The target is 50S ribosomal protein L7ae from Bacillaceae.

Target sequence: MTQKQLNLLGLMQRAGRLTTGEELVVKSVQSGKAAAVVLAEDAGDAVKKKVTDKCRYYNVPVVQAGSREDLGAAVGKEMRVTLAILDEGFAKAFLKLSEGQESS

Starting nanobody, numbered sequentially along the chain: QVQLQESGGGLVQAGSSLRLACAATGSTSNIYSMGWYRQAPGKQRGMVAIIKPFGITKYADSVKGRFTISRDNAKNTVYLQMNSLKPEDTATYYCHADVREYGIITSRSSDYWGQGTQVTVSS

Predicted complex (target, then binder):
Amino acid sequence: MTQKQLNLLGLMQRAGRLTTGEELVVKSVQSGKAAAVVLAEDAGDAVKKKVTDKCRYYNVPVVQAGSREDLGAAVGKEMRVTLAILDEGFAKAFLKLSEGQESS
Amino acid sequence: QVQLQESGGGLVQAGSSLRLACAATGSTSNIYSMGWYRQAPGKQRGMVAIIKPFGITKYADSVKGRFTISRDNAKNTVYLQMNSLKPEDTATYYCHADVREYGIITSRSSDYWGQGTQVTVSS
């Protein structure tokens, strides 16, 4: 994860525009509050499948970026597997920063 | 796999309008972006317009202000509204889809192309 991506996540957190926790992220996708979802690169296969299936069903973009430690740090925690971005402007900006990255 | 079917091409006079459509079928939930490219005889295939999530669009300079790309997610169809057509717009227009593994934007991409539709603009 780039420093620009980390800085932008920090802005989102200070603005109260992030949610975390697998259940809360899925609920935010289902309710239409999530504009995009960030998934850790080291997320387990089960969480990856569950989150991506929900996001595809509800037409919510998924970006896989950073470690669980990177995502945890962004929200003031040690480790987080996934985050939801709750603001379309922030989601657009994060998507633009994430284009051209490879996660495979 | 994704299949792309173009329609709406034809022969028109300069200054006229055309609307191209591209219907996507198959594994359409993994499509990251769709767009239009064109190729005139003896030229390389070039980008015309691309549409990405959040309504983000990109246009070739030669078509800005004249062409508009749009997407109907319910029909998995993208449209290219081509206004004020010029003879230099004459080309085969190809629909393109950028498909991402598992639907993850940062994953490996695969390119899918339609068969092409001819647009001919006479002066």

All structures and outcomes here are computed predictions, not laboratory measurements.

The first design combined p.Phe54Trp in CDR2 with p.Tyr102Asp in CDR3 and was predicted to bind more weakly than the starting baseline. Originally, Phe54 nestled among the target's Ala35, Pro61, Glu88, Ala91, Lys92 and Leu95, while Tyr102 made a backbone hydrogen bond to target Arg56. The variant could not be placed reliably, leaving each change's part unknown.

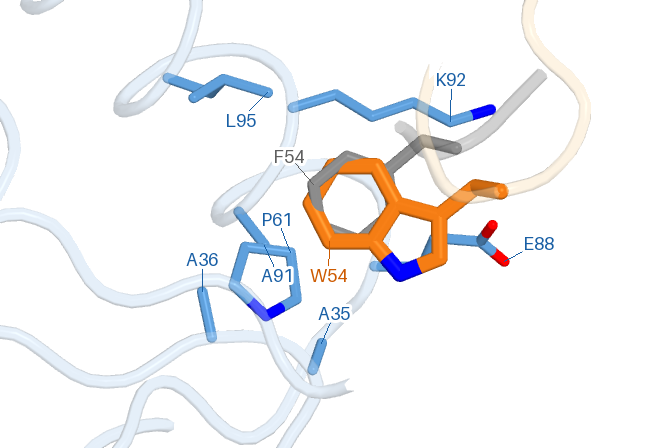
The p.Phe54Trp change by target Ala35, Pro61 and Leu95, with the old side chain gray, the new one orange and target residues blue. Throughout, dashed lines are the polar contacts of just the one model drawn; the text counts only contacts that most of the models share.

Pairing p.Ser29Glu in CDR1 with p.Ile56Gln in CDR2 also weakened predicted binding. Ser29 had rested against the target's Arg56, and Ile56 against its Lys92. Glutamate might have complemented the arginine, while glutamine offered less hydrophobic contact with the lysine's stem, but no dependable complex emerged to show either effect.

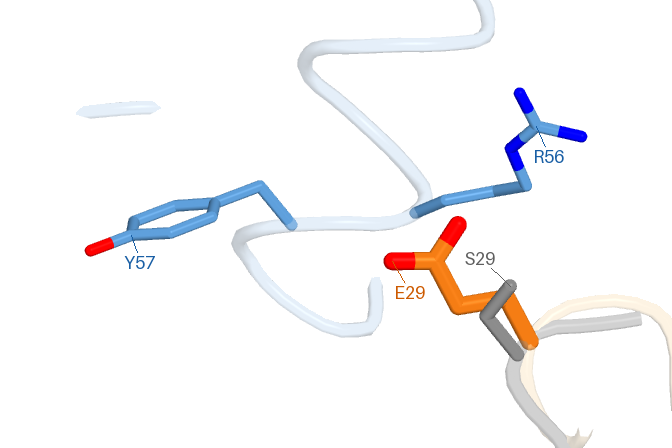
The p.Ser29Glu change by target Arg56 and Tyr57, laid onto the earlier design's pose.

With p.Ser29Thr and p.Phe54Asn, binding was again predicted to be weaker. One change added a methyl group beside target Arg56, and the other put a small polar amide in the phenyl ring's largely nonpolar niche. The binding geometry became uncertain.

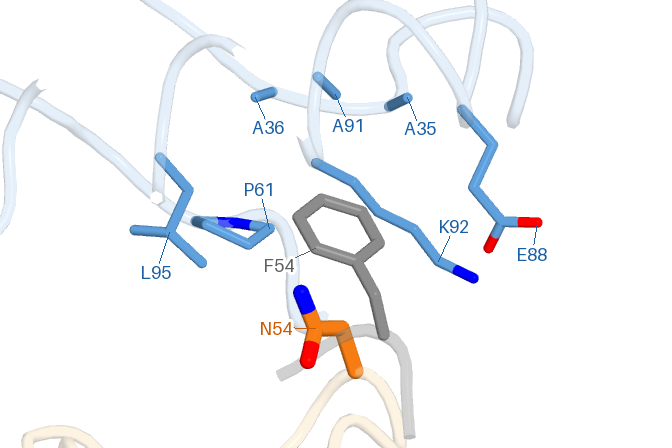
The p.Phe54Asn change by target Ala35, Pro61 and Leu95, laid onto the earlier design's pose.

Alone, p.Phe54Leu lowered predicted affinity, and the nanobody again lacked a convincing placement. Leucine is hydrophobic too, so the niche between target Pro61 and the helix bearing Leu95 probably favored the phenyl ring's size and flatness.

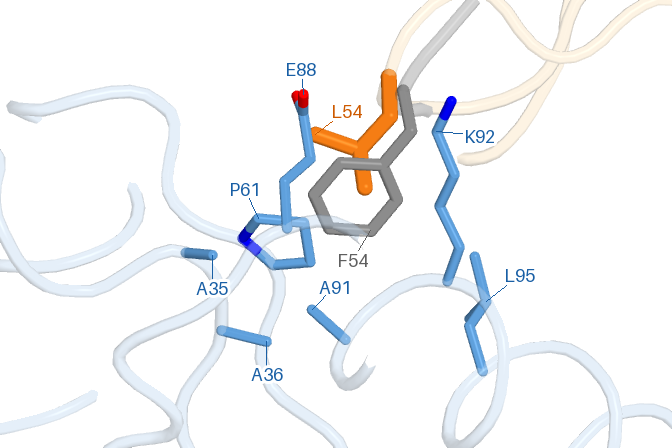
The p.Phe54Leu change by target Ala35, Pro61 and Leu95, laid onto the earlier design's pose.

A design carrying p.Tyr102Asp and p.Ser109Arg, both in CDR3, was predicted to bind far more tightly and became the baseline. Asp102 kept the backbone hydrogen bond to target Arg56 and added a salt bridge to target Lys48. Arg109 grazed target Glu102, where serine had made no lasting contact, and the binder's Ile105 gained contact with target Glu99. Complementary charges may have helped, though neither change was tested alone.

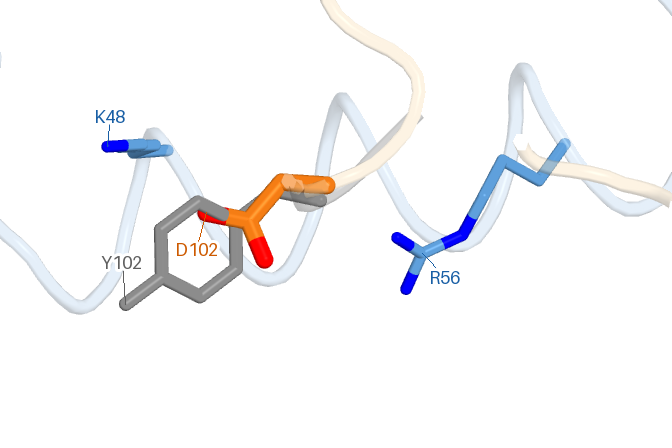
The p.Tyr102Asp change with target Lys48 and Arg56.

Next, p.Asn30Thr in CDR1 tightened predicted binding and was carried forward. Asn30 had hydrogen-bonded to target Arg56; threonine only brushed it, and the binder's Ser29 formed a hydrogen bond to it instead. Asp102 lost both its salt bridge and its backbone bond, so neither appeared essential. The contacts did not readily explain the gain.

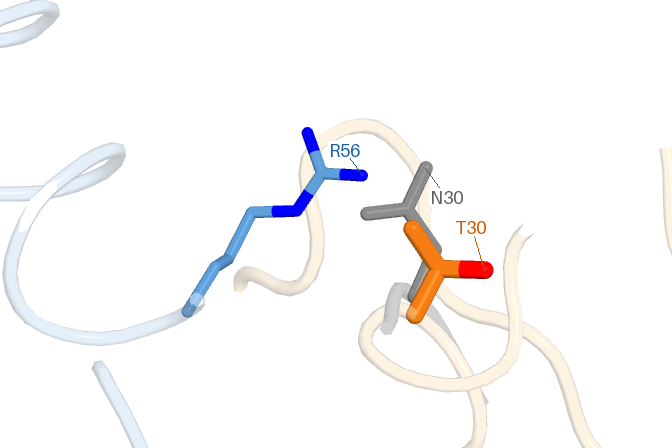
The p.Asn30Thr change with target Arg56.

Together, p.Thr30Tyr and CDR3's p.Thr106Asn were predicted to bind much more weakly. Tyr30 reached the target's Asn59 and Pro61, while Ser29 lost its hydrogen bond to Arg56. Asn106 preserved threonine's bond to the backbone of target Gln64 but not its contact with Ser98, and neighboring Ile105 lost side-chain contact with target Val62 and Glu99. New contacts elsewhere apparently did not compensate.

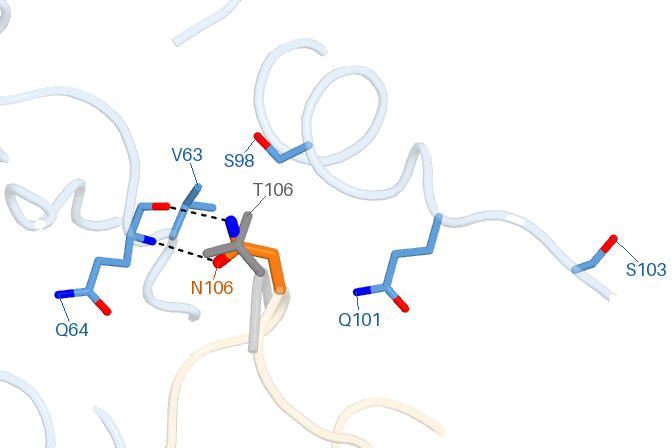
The p.Thr106Asn change with target Val63, Gln64 and Ser98.

Predicted affinity fell sharply with p.Ser29Asp and CDR3's p.Arg100Tyr. Asp29 exchanged serine's hydrogen bond for a salt bridge to target Arg56, and Tyr100, like the arginine, only skimmed target Glu99. The binder's Ile105 shifted contact from Glu99 to Leu95. Losing a positive charge near Glu99 may have mattered; a new salt bridge was no guarantee of improvement.

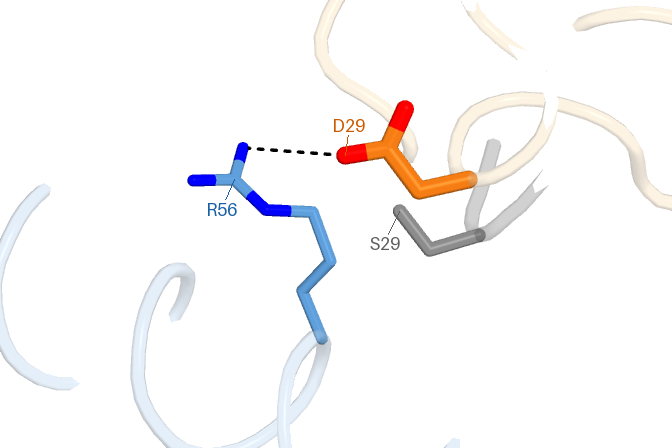
The p.Ser29Asp change with target Arg56.

The CDR3 change p.Arg108Tyr left predicted binding essentially unchanged and was not retained. Neither side chain engaged the target consistently, which may explain the tolerance, although the binder's Ile104 lost contact with target Val62.

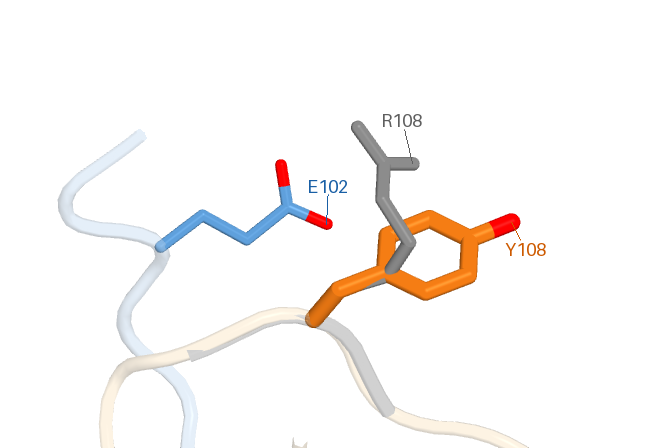
The p.Arg108Tyr change with target Glu102.

Introducing p.Tyr32Arg in CDR1 made predicted binding far weaker. Tyr32 had both lain against target Glu99 and hydrogen-bonded to it, whereas the variant had no reliable arrangement. Arginine would seem to suit a glutamate, but the rigid ring and its hydroxyl probably supplied a fit that charge could not replace.

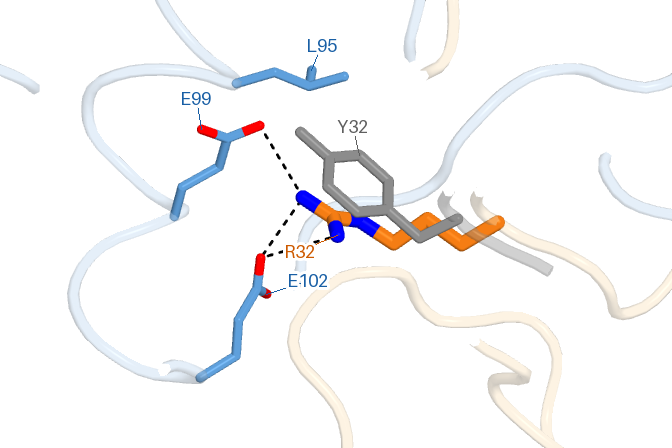
The p.Tyr32Arg change with target Leu95, Glu99 and Glu102.

The combination of p.Thr30Tyr and CDR3's p.Ile104Met was likewise predicted to bind much more weakly. Thr30 had lightly touched target Arg56, and Ile104 had covered target Thr52, Val62 and Gln64. A bulky ring or a more flexible chain could each have disturbed the fit, but the complex was too uncertain to tell.

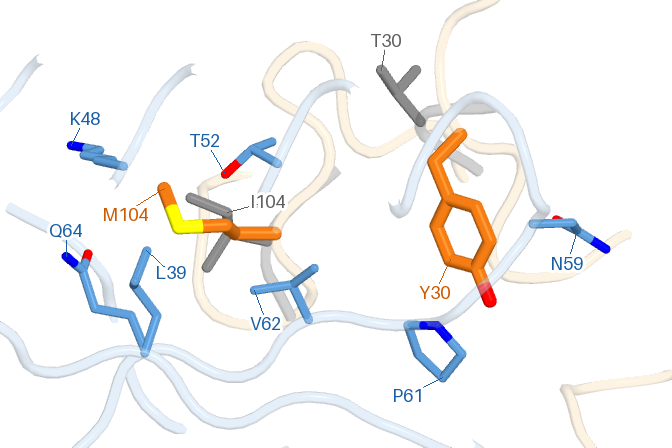
The p.Ile104Met and p.Thr30Tyr changes with target Thr52, Asn59, Pro61, Val62 and Gln64.

For p.Tyr32Trp with p.Phe54Trp, the predicted loss of affinity was large, and no trustworthy complex was obtained. The larger rings may have fitted poorly where tyrosine had bonded to target Glu99 and phenylalanine had met target Ala35 and Leu95.

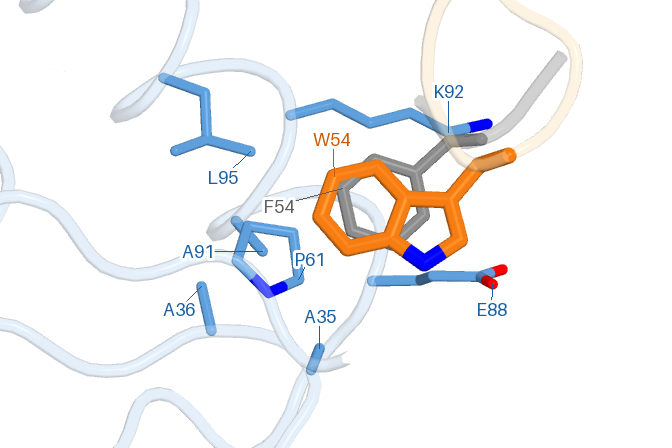
The p.Phe54Trp change with target Ala35, Ala91, Lys92 and Leu95.

By itself, p.Arg100Gln greatly weakened predicted binding and left the nanobody's position unresolved. Arg100 had made only marginal contact with target Glu99. Its charge may have acted at a distance, or it may have supported the shape of CDR3; either would also fit the earlier tyrosine result.

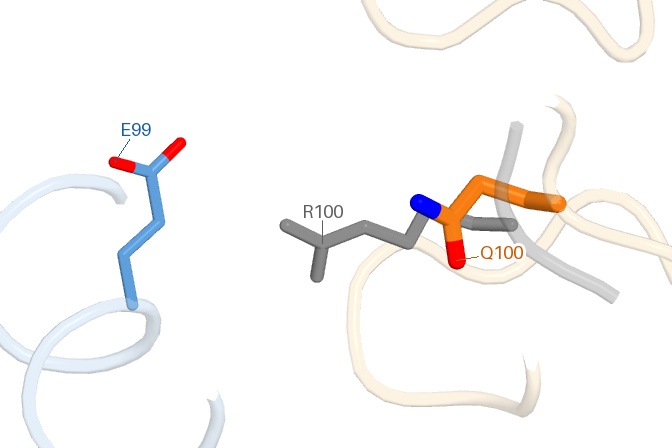
The p.Arg100Gln change with target Glu99.

The CDR1 pair p.Thr30Ile and p.Ser33Glu was predicted to bind far more weakly. Ile30 lay more fully against target Arg56 than threonine had, Glu33 made no persistent contact, just as serine had not, and Ile105 lost its contact with target Glu99. These small differences did not account for so large a decline.

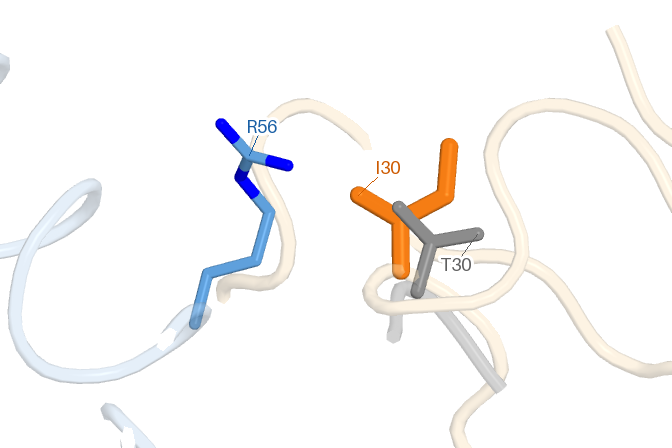
The p.Thr30Ile change with target Arg56.

Weaker binding was also predicted for p.Thr30Ser. Both residues merely brushed target Arg56, so the contacts offered no explanation. Threonine's extra methyl group may have helped shape CDR1.

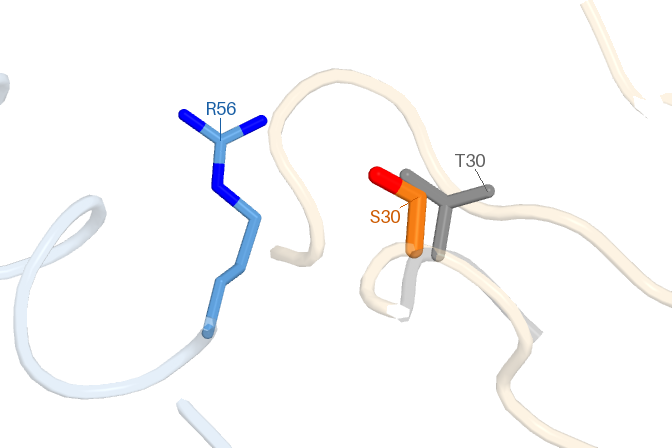
The p.Thr30Ser change with target Arg56.

With p.Tyr32Ala and p.Phe54Arg, predicted affinity dropped steeply and no credible binding mode remained. Alanine could not reproduce tyrosine's hydrogen bond to target Glu99, and arginine brought a charge to the largely nonpolar niche by target Leu95. Either could have been responsible.

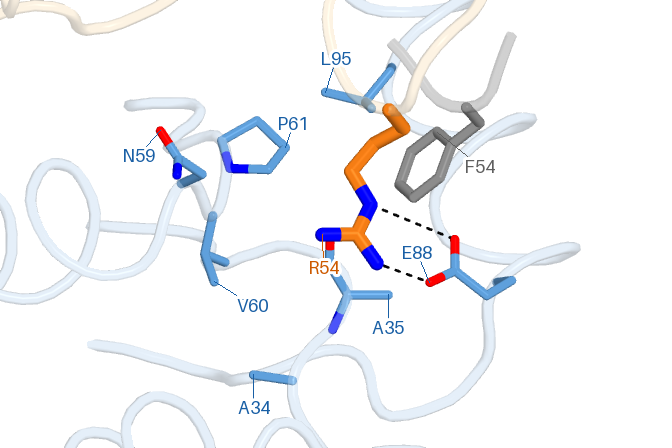
The p.Phe54Arg change with target Ala35, Pro61, Glu88 and Leu95.

A design with p.Lys58Glu in CDR2 and p.Ser107Gly in CDR3 was predicted to bind more tightly and became the baseline. Binder position 58 had no stable target contact before or after, while Gly107, unlike serine, just reached target Glu102. Ile105 gained contact with target Pro61 and Thr106 with Gln101, although Ile104 left Thr52. Glycine may have let the loop settle differently, but the two contributions were not separated.

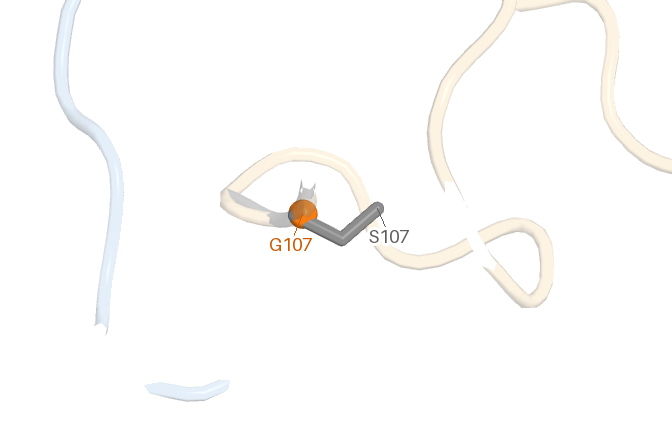
The p.Ser107Gly change, with no target residue close enough to be drawn.

That design was the best overall, carrying p.Asn30Thr, p.Lys58Glu, p.Tyr102Asp, p.Ser107Gly and p.Ser109Arg. It had a confidently modelled interface and was predicted to bind far more tightly than the starting nanobody.

Final sequence: QVQLQESGGGLVQAGSSLRLACAATGSTSTIYSMGWYRQAPGKQRGMVAIIKPFGITEYADSVKGRFTISRDNAKNTVYLQMNSLKPEDTATYYCHADVREDGIITGRRSDYWGQGTQVTVSS

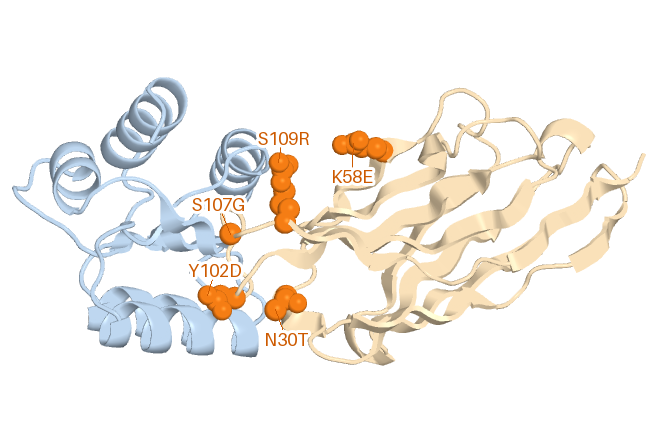
The whole final complex, with the target pale blue, the binder pale orange and side chains that differ from the start as orange spheres.

The predictions favored a binder that covered the target's strand around Val62 and the nearby helix bearing Leu95. In CDR3, branched hydrophobic Ile104 and Ile105 lay over the strand, with Ile105 bonded backbone to backbone with target Val62 and Thr106 bonded to the backbones of target Gln64 and Ser103. In CDR2, Phe54 filled the nonpolar niche, flanked by Pro53 against target Leu95 and Ile56 against Lys92.

Polar contacts completed the site. Target Glu99 took a hydrogen bond from Tyr32, a salt bridge from Lys52 and, at its backbone, a hydrogen bond from Arg100. Near target Arg56, the predictions favored small hydroxyl-bearing residues, Ser29 and Thr30. They disfavored replacing Phe54, Tyr32 or Arg100, and every design with a bulkier residue at position 30 than the retained threonine fared worse than its baseline. The predicted gains came from changes around the edge of the interface that left its central side chains intact.